The target is the esterase TesA from Gammaproteobacteria.

Target sequence: MLLIGLVNTVQAKTLLVLGDSLSAAYGISPSEGWVSLMADRLSQESADYQVVNASVSGETTSGGLNRLPSLLATHTPQWVLIELGANDALRGTPISVIRENLSTLIELSLAADAQVLLIGIRIPSNYGARYGDAFFELFTEVADHYEVDRVPFLLENVALNWDLMQSDGLHPNAQAQPVILDNVWPFVERLLED

Starting binder sequence: SRRRRREEYEAEARELFEELSERLRSLRAEAGDPSVSDREVLWVAAWAITMAENLIEQWRAHRGLEEQRERLRGLLDELLAARRRRERRARRRR

Predicted starting complex, target first:
């Protein structure tokens, strides 16, 4: 007699990445992307980890919100990494709309019994751009409100280094991906430890 | 509430047009300043250019924002020309 509950004798611990082109390896090989590098590093630590990269180039917080319920149902992840907002900002989406969508993404993930890591995104705004500053601060505000952890700045040490950017000036190249992973990794380690 | 929300979005768009125009004007000035690094100007300009193009397109038919769109388009065209000049200089240095 086969019991369906015994099919999964080694429980996979699933980490879902809901992101945009920065997580979808836009313009580089998928195996070079920081999410793939993270999966490789996790597999060296334990065979129990699974990484589901659900990232879509060009994705917005609204688009992610439309997809997240089915992703949660399909994959039942223990952890959700949210890397969205850059495309909203590039479109000039009102900060209040971005805040509401990120909040809903977190709420849905928490309601599905997942822990959340919010990935901070910064527009190059050192030129006094009120929108850019509000956008960056939004990630801190939302993470603090829901008491979830936050990567401060995904592209730290990357965004101002031309050798690490593609010719469009918007997307990191393959050499940037280990640096991006280093920005994320301490927070992933903390997230997995509870 | 529908009218109020639409008016609110229009006001926010007007503010963003004005802010982005100021930012493009500043970036154009920096593109002419040899003390500012080529990498910083080219990278920051890419974000501002993309935002300006998207905002102009999103509001292309809006009659109340024509002056703002035309101003931003003009600044965008000037910045694109300045970016091309810096890219040519950067290639020659290699």
């Amino acid at each position: 007699m086969l019991l369906i509950g015994l099919v999964n004798t080694v429980q996979a611990k699933t980490l879902l990445v809901l992101g945009d082109s920065l997580s979808a390896a836009y313009g580089i090989s998928p195996s070079e992307g920081w999410v793939s590098l993270m999966a490789d590093r996790l597999s060296q630590e334990s065979a129990d980890y699974q990484v589901v990269n659900a990232s879509v180039s060009g994705e917005t917080t609204s688009g992610g919100l439309n997809r997240l319920p089915s992703l949660l149902a399909t994959h039942t992840p223990q952890w959700v990494l949210i890397e969205l907002g850059a495309n909203d900002a590039l479109r000039g989406t009102p900060i209040s709309v971005i805040r509401e969508n990120l909040s809903t993404l977190i709420e849905l993930s928490l309601a599905a019994d997942a822990q959340v890591l919010l990935i901070g995104i910064r527009i190059p705004s050192n030129y006094g751009a009120r929108y850019g500053d509000a956008f960056f601060e939004l990630f801190t505000e939302v993470a603090d409100h829901y008491e979830v952890d936050r990567v401060p700045f995904l592209l730290e040490n990357v965004a101002l280094n031309w050798d690490l950017m593609q010719s469009d000036g918007l997307h990191p190249n393959a050499q940037a991906q280990p640096v991006i992973l280093d920005n994320v990794w301490p927070f992933v380690e903390r997230l997995l430890e509870d | 509430s529908r009218r109020r929300r639409r008016e609110e979005y229009e006001a926010e768009a007007r503010e963003l047009f004005e802010e982005l125009s100021e930012r493009l004007r500043s970036l154009r000035a920096e593109a002419g300043d040899p003390s500012v690094s080529d990498r910083e100007v080219l990278w920051v300009a890419a974000w501002a250019i993309t935002m300006a193009e998207n905002l102009i397109e999103q509001w292309r038919a809006h009659r109340g924002l024509e002056e703002q769109r035309e101003r931003l388009r003009g600044l965008l065209d000037e910045l694109l020309a300045a970016r091309r000049r810096r890219e040519r200089r950067a290639r020659r240095r290699r």

All structures and effects on binding described here are computed predictions, not laboratory measurements.

Q: What do Y9P, L16A, L27N and E30A, all in the binder's first helix, do to the starting design?

A: They are predicted to impair binding, so the start remains the incumbent, the best design so far. Tyr9 originally rests on target Pro94, and Leu16 on target Gly92 and Tyr131, while Leu27 and Glu30 have no steady partner. The variant cannot be placed reliably. Proline may disrupt the helix and alanine may remove useful packing, but their effects cannot be separated.

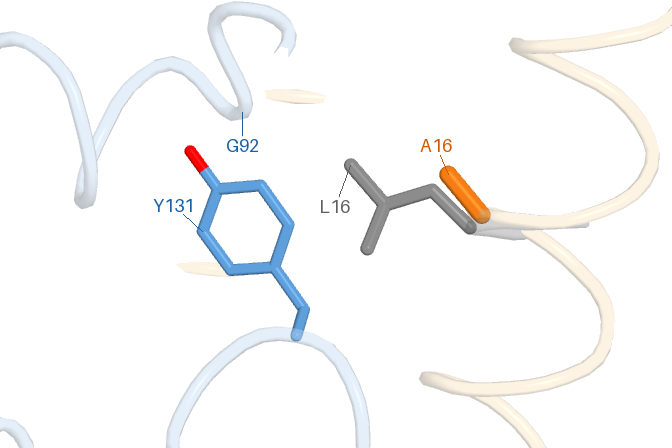
L16A near target Gly92 and Tyr131, with the variant overlaid on the earlier pose; old side chains are gray, new ones orange and target residues blue. Here and below, any dashes link polar atoms that lie close in one sampled model; only those that persist from model to model count as bonds in the text.

Q: What happens with W43R, in the second helix?

A: Predicted affinity holds about level, and the incumbent stays. Trp43 lies against target Pro124, Ala159, Leu160 and Gly169, with hydrogen bonds to the Ala159 and Gly169 backbone. Arginine trades all this for target Trp162, which binder Leu42 stops touching. The contacts do not explain why this costs so little.

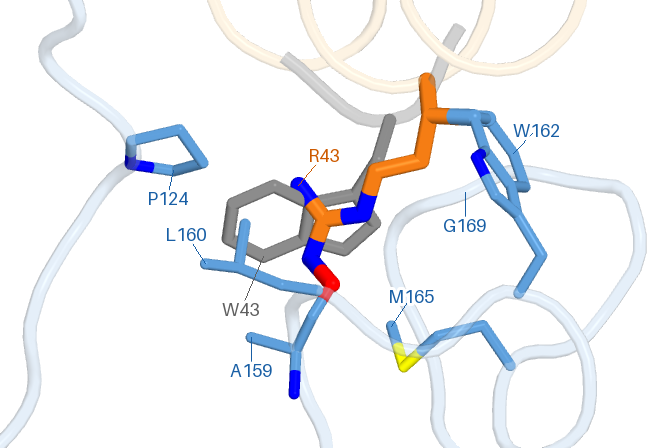
W43R among target Pro124, Ala159, Leu160, Trp162 and Gly169.

Q: How does L42R, one position earlier, fare?

A: It is predicted to improve binding and becomes the incumbent. Leu42 only packs against target Trp162. Arginine keeps that contact and hydrogen-bonds to the backbone of target Gln166 and Ser167. A long side chain with a polar tip probably suits an aromatic ring beside exposed loop backbone. The gain comes even though binder Arg39 loses its salt bridge to target Asp163.

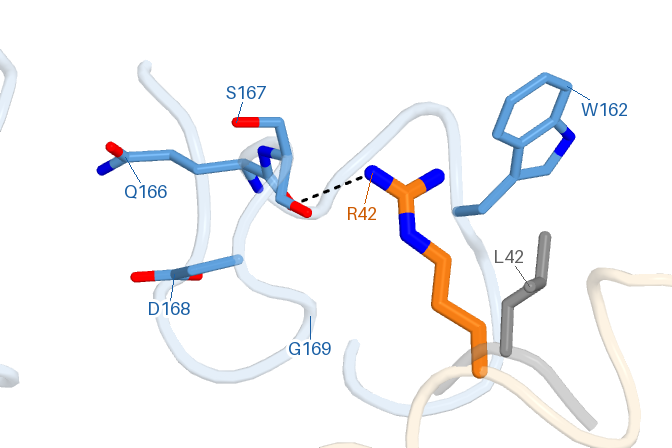
L42R beside target Trp162, Gln166 and Ser167.

Q: What is the effect of R23W, in the first helix?

A: Predicted affinity rises sharply, and the mutation is carried forward. Arg23 only grazes target Asn126, whereas tryptophan settles against Pro124 and Tyr127 in that loop. Its broad ring plausibly covers nonpolar surface that arginine left open. Binder Ser26 also meets target Tyr127, and binder Gln58 gains a hydrogen bond to the backbone of target Arg91.

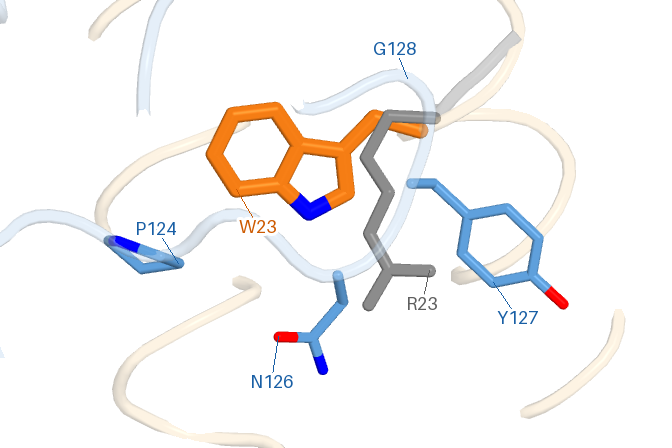
R23W beside target Pro124, Asn126 and Tyr127.

Q: In the second helix, what does T50V do?

A: It is predicted to weaken binding and is dropped. Thr50 touches target Leu90 and Leu170, while valine reaches only Leu90. Swapping a hydroxyl for a methyl looks reasonable between leucines, but extra hydrophobicity alone apparently does not help here. New contacts elsewhere, including a salt bridge from binder Arg5 to target Glu100, do not rescue it.

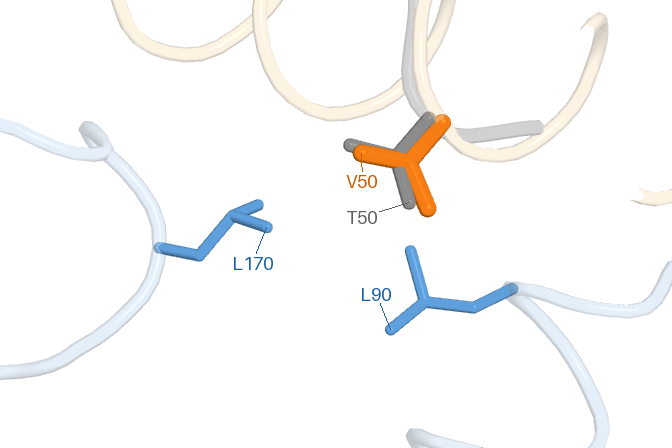
T50V near target Leu90 and Leu170.

Q: What follows from R39G, early in the second helix?

A: The variant is predicted to bind worse, so Arg39 stays. In this incumbent it lies against target Trp162 and forms a salt bridge with Asp163. Glycine, lacking a side chain, merely brushes that region. The lost contacts may be the cost in this setting, although binder Glu40 picks up target Asn126 and Leu160.

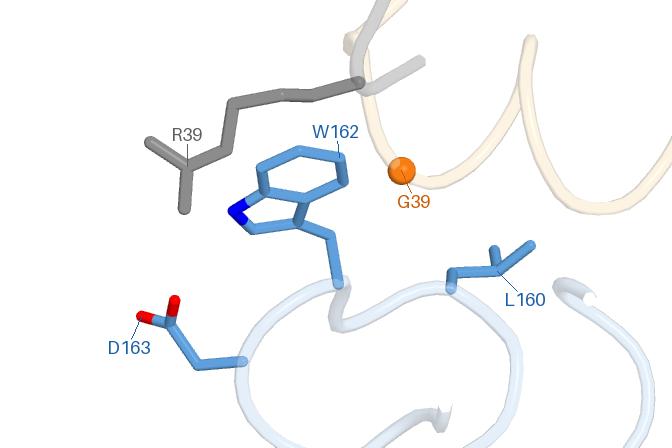
R39G near target Leu160, Trp162 and Asp163.

Q: What about S1G, at the binder's N-terminus?

A: Predicted binding is essentially unchanged, and the mutation is not kept. Neither residue has a steady contact with the target.

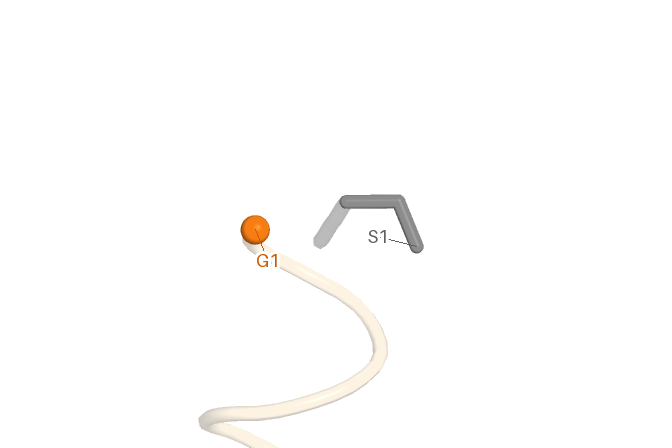
S1G, with no target residue close enough to draw.

Q: How does Y9E in the first helix fare with R39Q, V44A and A46S in the second?

A: Predicted affinity falls, and the incumbent stands. Glu9 gives up tyrosine's contact with target Pro94, and Gln39 keeps target Trp162 but lacks the Asp163 salt bridge. Ala44 still touches target Pro124, exchanging Asn126 for Tyr127. Ser46 stays against target Gly169 and Leu170 and adds a hydrogen bond to the Asp168 backbone. The losses may outweigh that bond, but no single mutation can be blamed.

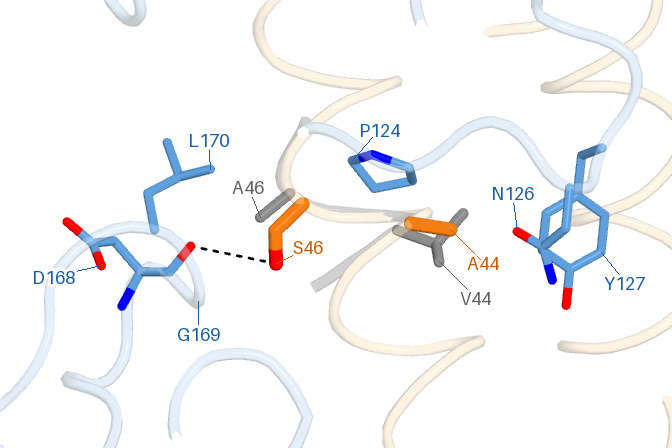
A46S and V44A near target Pro124, Asn126, Tyr127, Asp168, Gly169 and Leu170.

Q: What do R39K, E40D, A46I and W47F, all in the second helix, do together?

A: They are predicted to impair binding severely and are discarded. In the incumbent, Trp47 nestles among target Ala86, Ala89, Leu90, Ile123, Pro124 and Leu170, and Ala46 sits against target Gly169 and Leu170. Arg39 pairs with target Asp163, while Glu40 has no steady partner. No dependable complex emerges for the variant. Phenylalanine may underfill the hydrophobic site and isoleucine may crowd the loop, though neither is tested alone.

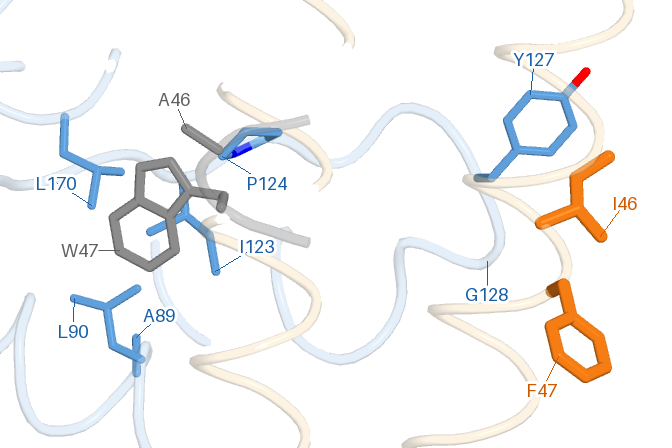
W47F and A46I near target Ala89, Leu90, Ile123, Pro124 and Leu170, with the variant overlaid on the earlier pose.

Q: What comes of combining E12H in the first helix, R39G and V44S in the second, and R92A in the third?

A: The combination is predicted to strengthen binding and becomes the incumbent. Glu12 only touches target Pro94. Histidine, a ring that can also donate a hydrogen bond, adds target Tyr131 and bonds to the Gly92 backbone. Ser44 keeps target Pro124 but loses Asn126, and binder position 92 remains without a partner. Gly39 again forfeits the salt bridge, while binder Asp38 and Glu40 meet target Trp162 and Leu160, respectively. Since R39G alone was unfavorable, the other mutations probably compensate, with His12 a plausible but unproven contributor.

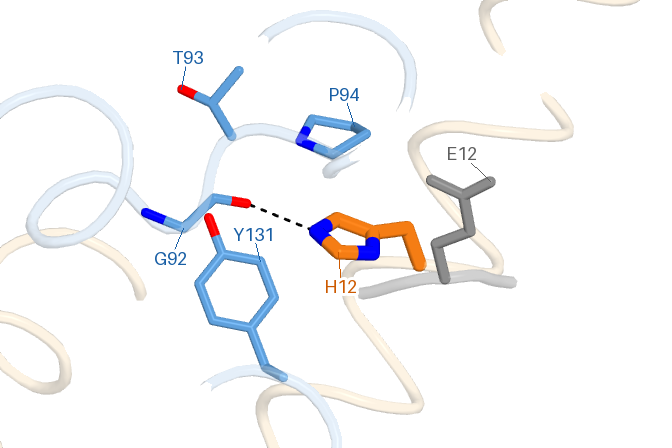
E12H beside target Gly92, Pro94 and Tyr131.

Q: What happens with E15Q in the first helix, S37L in the following loop, and G39A and S44P in the second helix?

A: This design is predicted to bind worse and is set aside. Gln15 skims target Arg130 as glutamate did, and Leu37 loses serine's faint contact with target Leu160. Ala39 still only brushes the target, and Pro44 retains target Pro124. Binder Asp38 and Glu40 lose their packing, perhaps because proline distorts the helix nearby.

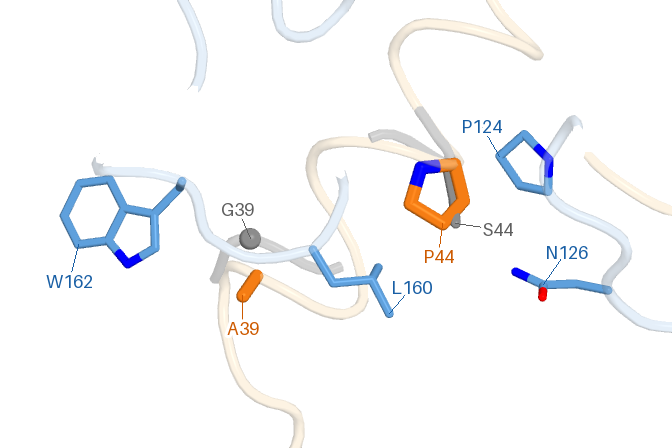
S44P and G39A near target Pro124, Asn126, Leu160 and Trp162.

Q: How do W43E, W47R and Q58P in the second helix fare with R94Q at the C-terminus?

A: Predicted affinity falls steeply, and none is kept. The binder shifts on the target. Glu43 abandons tryptophan's patch around target Leu155, Leu160 and Met165 for Trp162. Arg47 leaves most of the hydrophobic site around target Leu90 and bonds to the Ala159 and Gly169 backbone. Pro58 loses the hydrogen bond to target Arg91, and Gln94 loses target Trp162. Placing charges on nonpolar surface is a likely cause, though the proline may contribute.

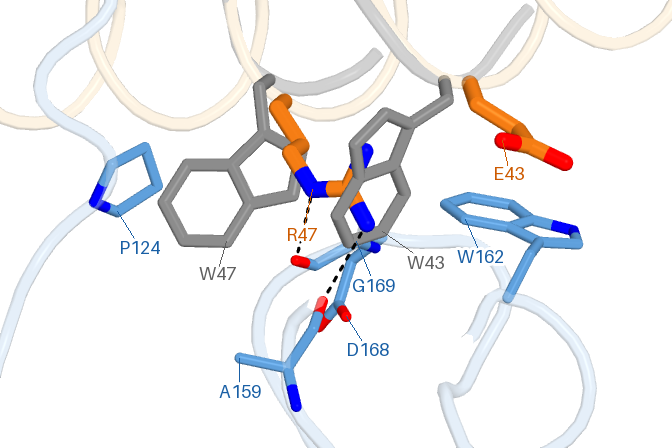
W47R and W43E near target Pro124, Ala159, Trp162 and Gly169, with the old binder overlaid on the new pose.

Q: What do E19D in the first helix, R42P and M51F in the second, and E87A in the third do?

A: They are predicted to weaken binding, leaving the incumbent in place. Glu19 lies along target Gly128 to Arg130 and hydrogen-bonds to the Arg130 and Tyr131 backbone. The shorter aspartate keeps only the Arg130 bond. Pro42 loses all of arginine's contacts, Ala87 loses target Trp162, and Phe51 keeps target Leu90 but swaps Tyr131 for Gly92. Reduced reach to the target's loops may explain the result, with each mutation's share unknown.

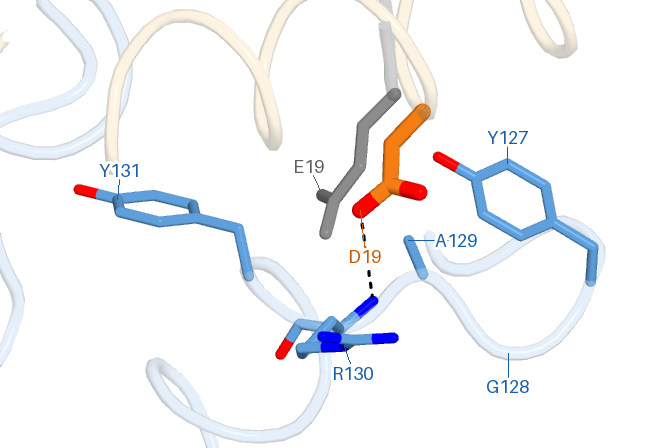
E19D beside target Gly128, Ala129, Arg130 and Tyr131.

Q: Back in the first helix, what does L16M do?

A: Predicted affinity stays about the same, so Leu16 remains. Methionine keeps target Tyr131 and lets go of Gly92, suggesting that a similarly sized nonpolar side chain can serve here.

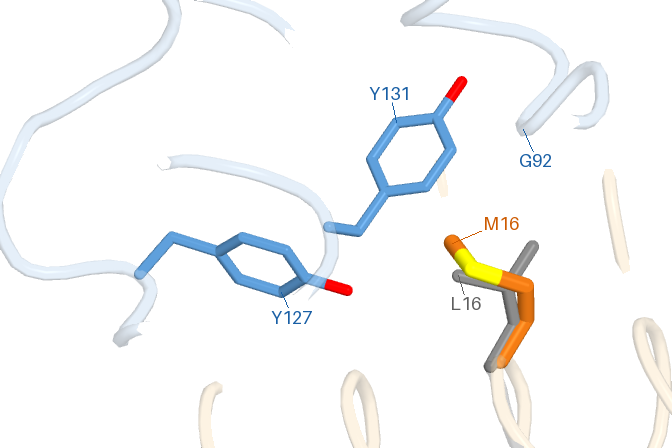
L16M near target Gly92 and Tyr131.

Q: How does T50F, in the second helix, compare?

A: It is predicted to bind about as well and is not adopted. In this incumbent Thr50 touches only target Leu90. Phenylalanine adds target Leu170, but binder Asn54 loses its hydrogen bond to the Leu90 backbone. The two effects may cancel.

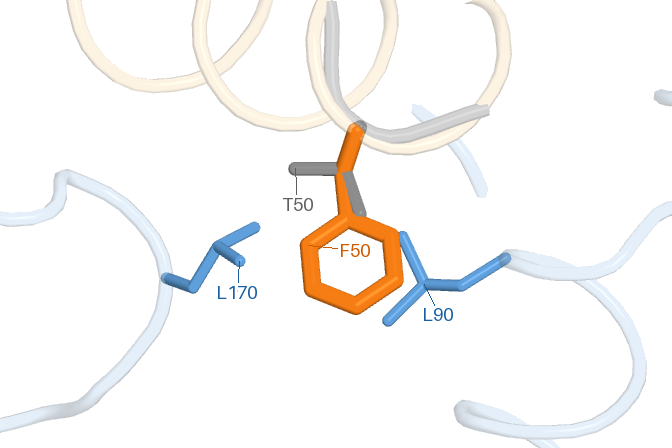
T50F near target Leu90 and Leu170.

Q: What is the effect of W23N, in the first helix?

A: It is predicted to impair binding, and tryptophan stays. Trp23 here rests on target Pro124 and Asn126 and hydrogen-bonds to Asn126. Asparagine instead touches target Tyr127 and bonds to its backbone. Like arginine earlier, it misses Pro124, which suggests that covering this surface with a ring matters more than a hydrogen bond.

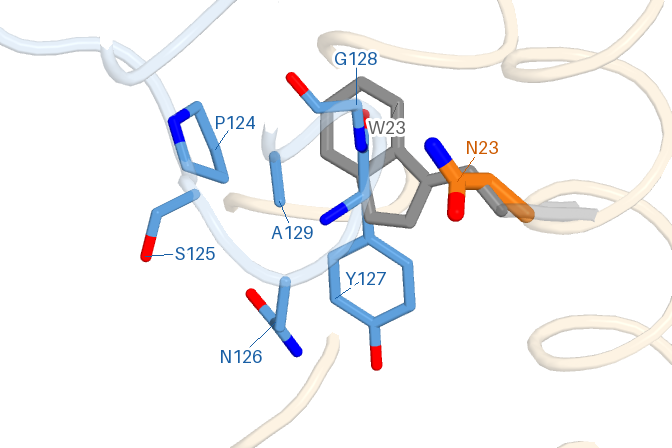
W23N beside target Pro124, Asn126 and Tyr127.

The best design overall carries E12H, R23W, R39G, L42R, V44S and R92A. It is predicted to bind far better than the start, with a confidently modelled interface.

Final binder sequence: SRRRRREEYEAHARELFEELSEWLRSLRAEAGDPSVSDGEVRWSAAWAITMAENLIEQWRAHRGLEEQRERLRGLLDELLAARRRRERRARARR

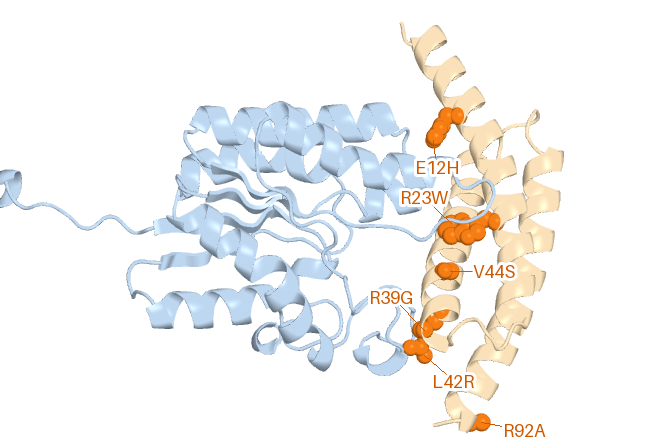
The final complex, with the target pale blue, the binder pale orange and side chains that differ from the start as orange spheres.

For this target, the predictions favor a hydrophobic center bordered by hydrogen bonds to backbone. The clearest single gains come from a large aromatic at binder position 23, over target Pro124, and arginine at 42, reaching past target Trp162 to the loop around Gln166. Binder Trp47 fills the site between target Leu90, Ile123 and Leu170, next to a small residue at 46, though both are tested only in combinations. Binder Trp43 covers the patch around target Leu160 but tolerated arginine in the starting design.

Around target Pro94 and Tyr131, the favored binder has rings at 9 and 12 and a medium nonpolar residue at 16. Its Glu19, Asn54 and Gln58 supply further bonds to target backbone, and the salt bridge from position 39 appears dispensable in the right company. The predictions argue against valine at 50, asparagine or arginine at 23, and glycine at 39 on its own. They also disfavor combinations that put charges at both 43 and 47 or prolines within the contacting helices.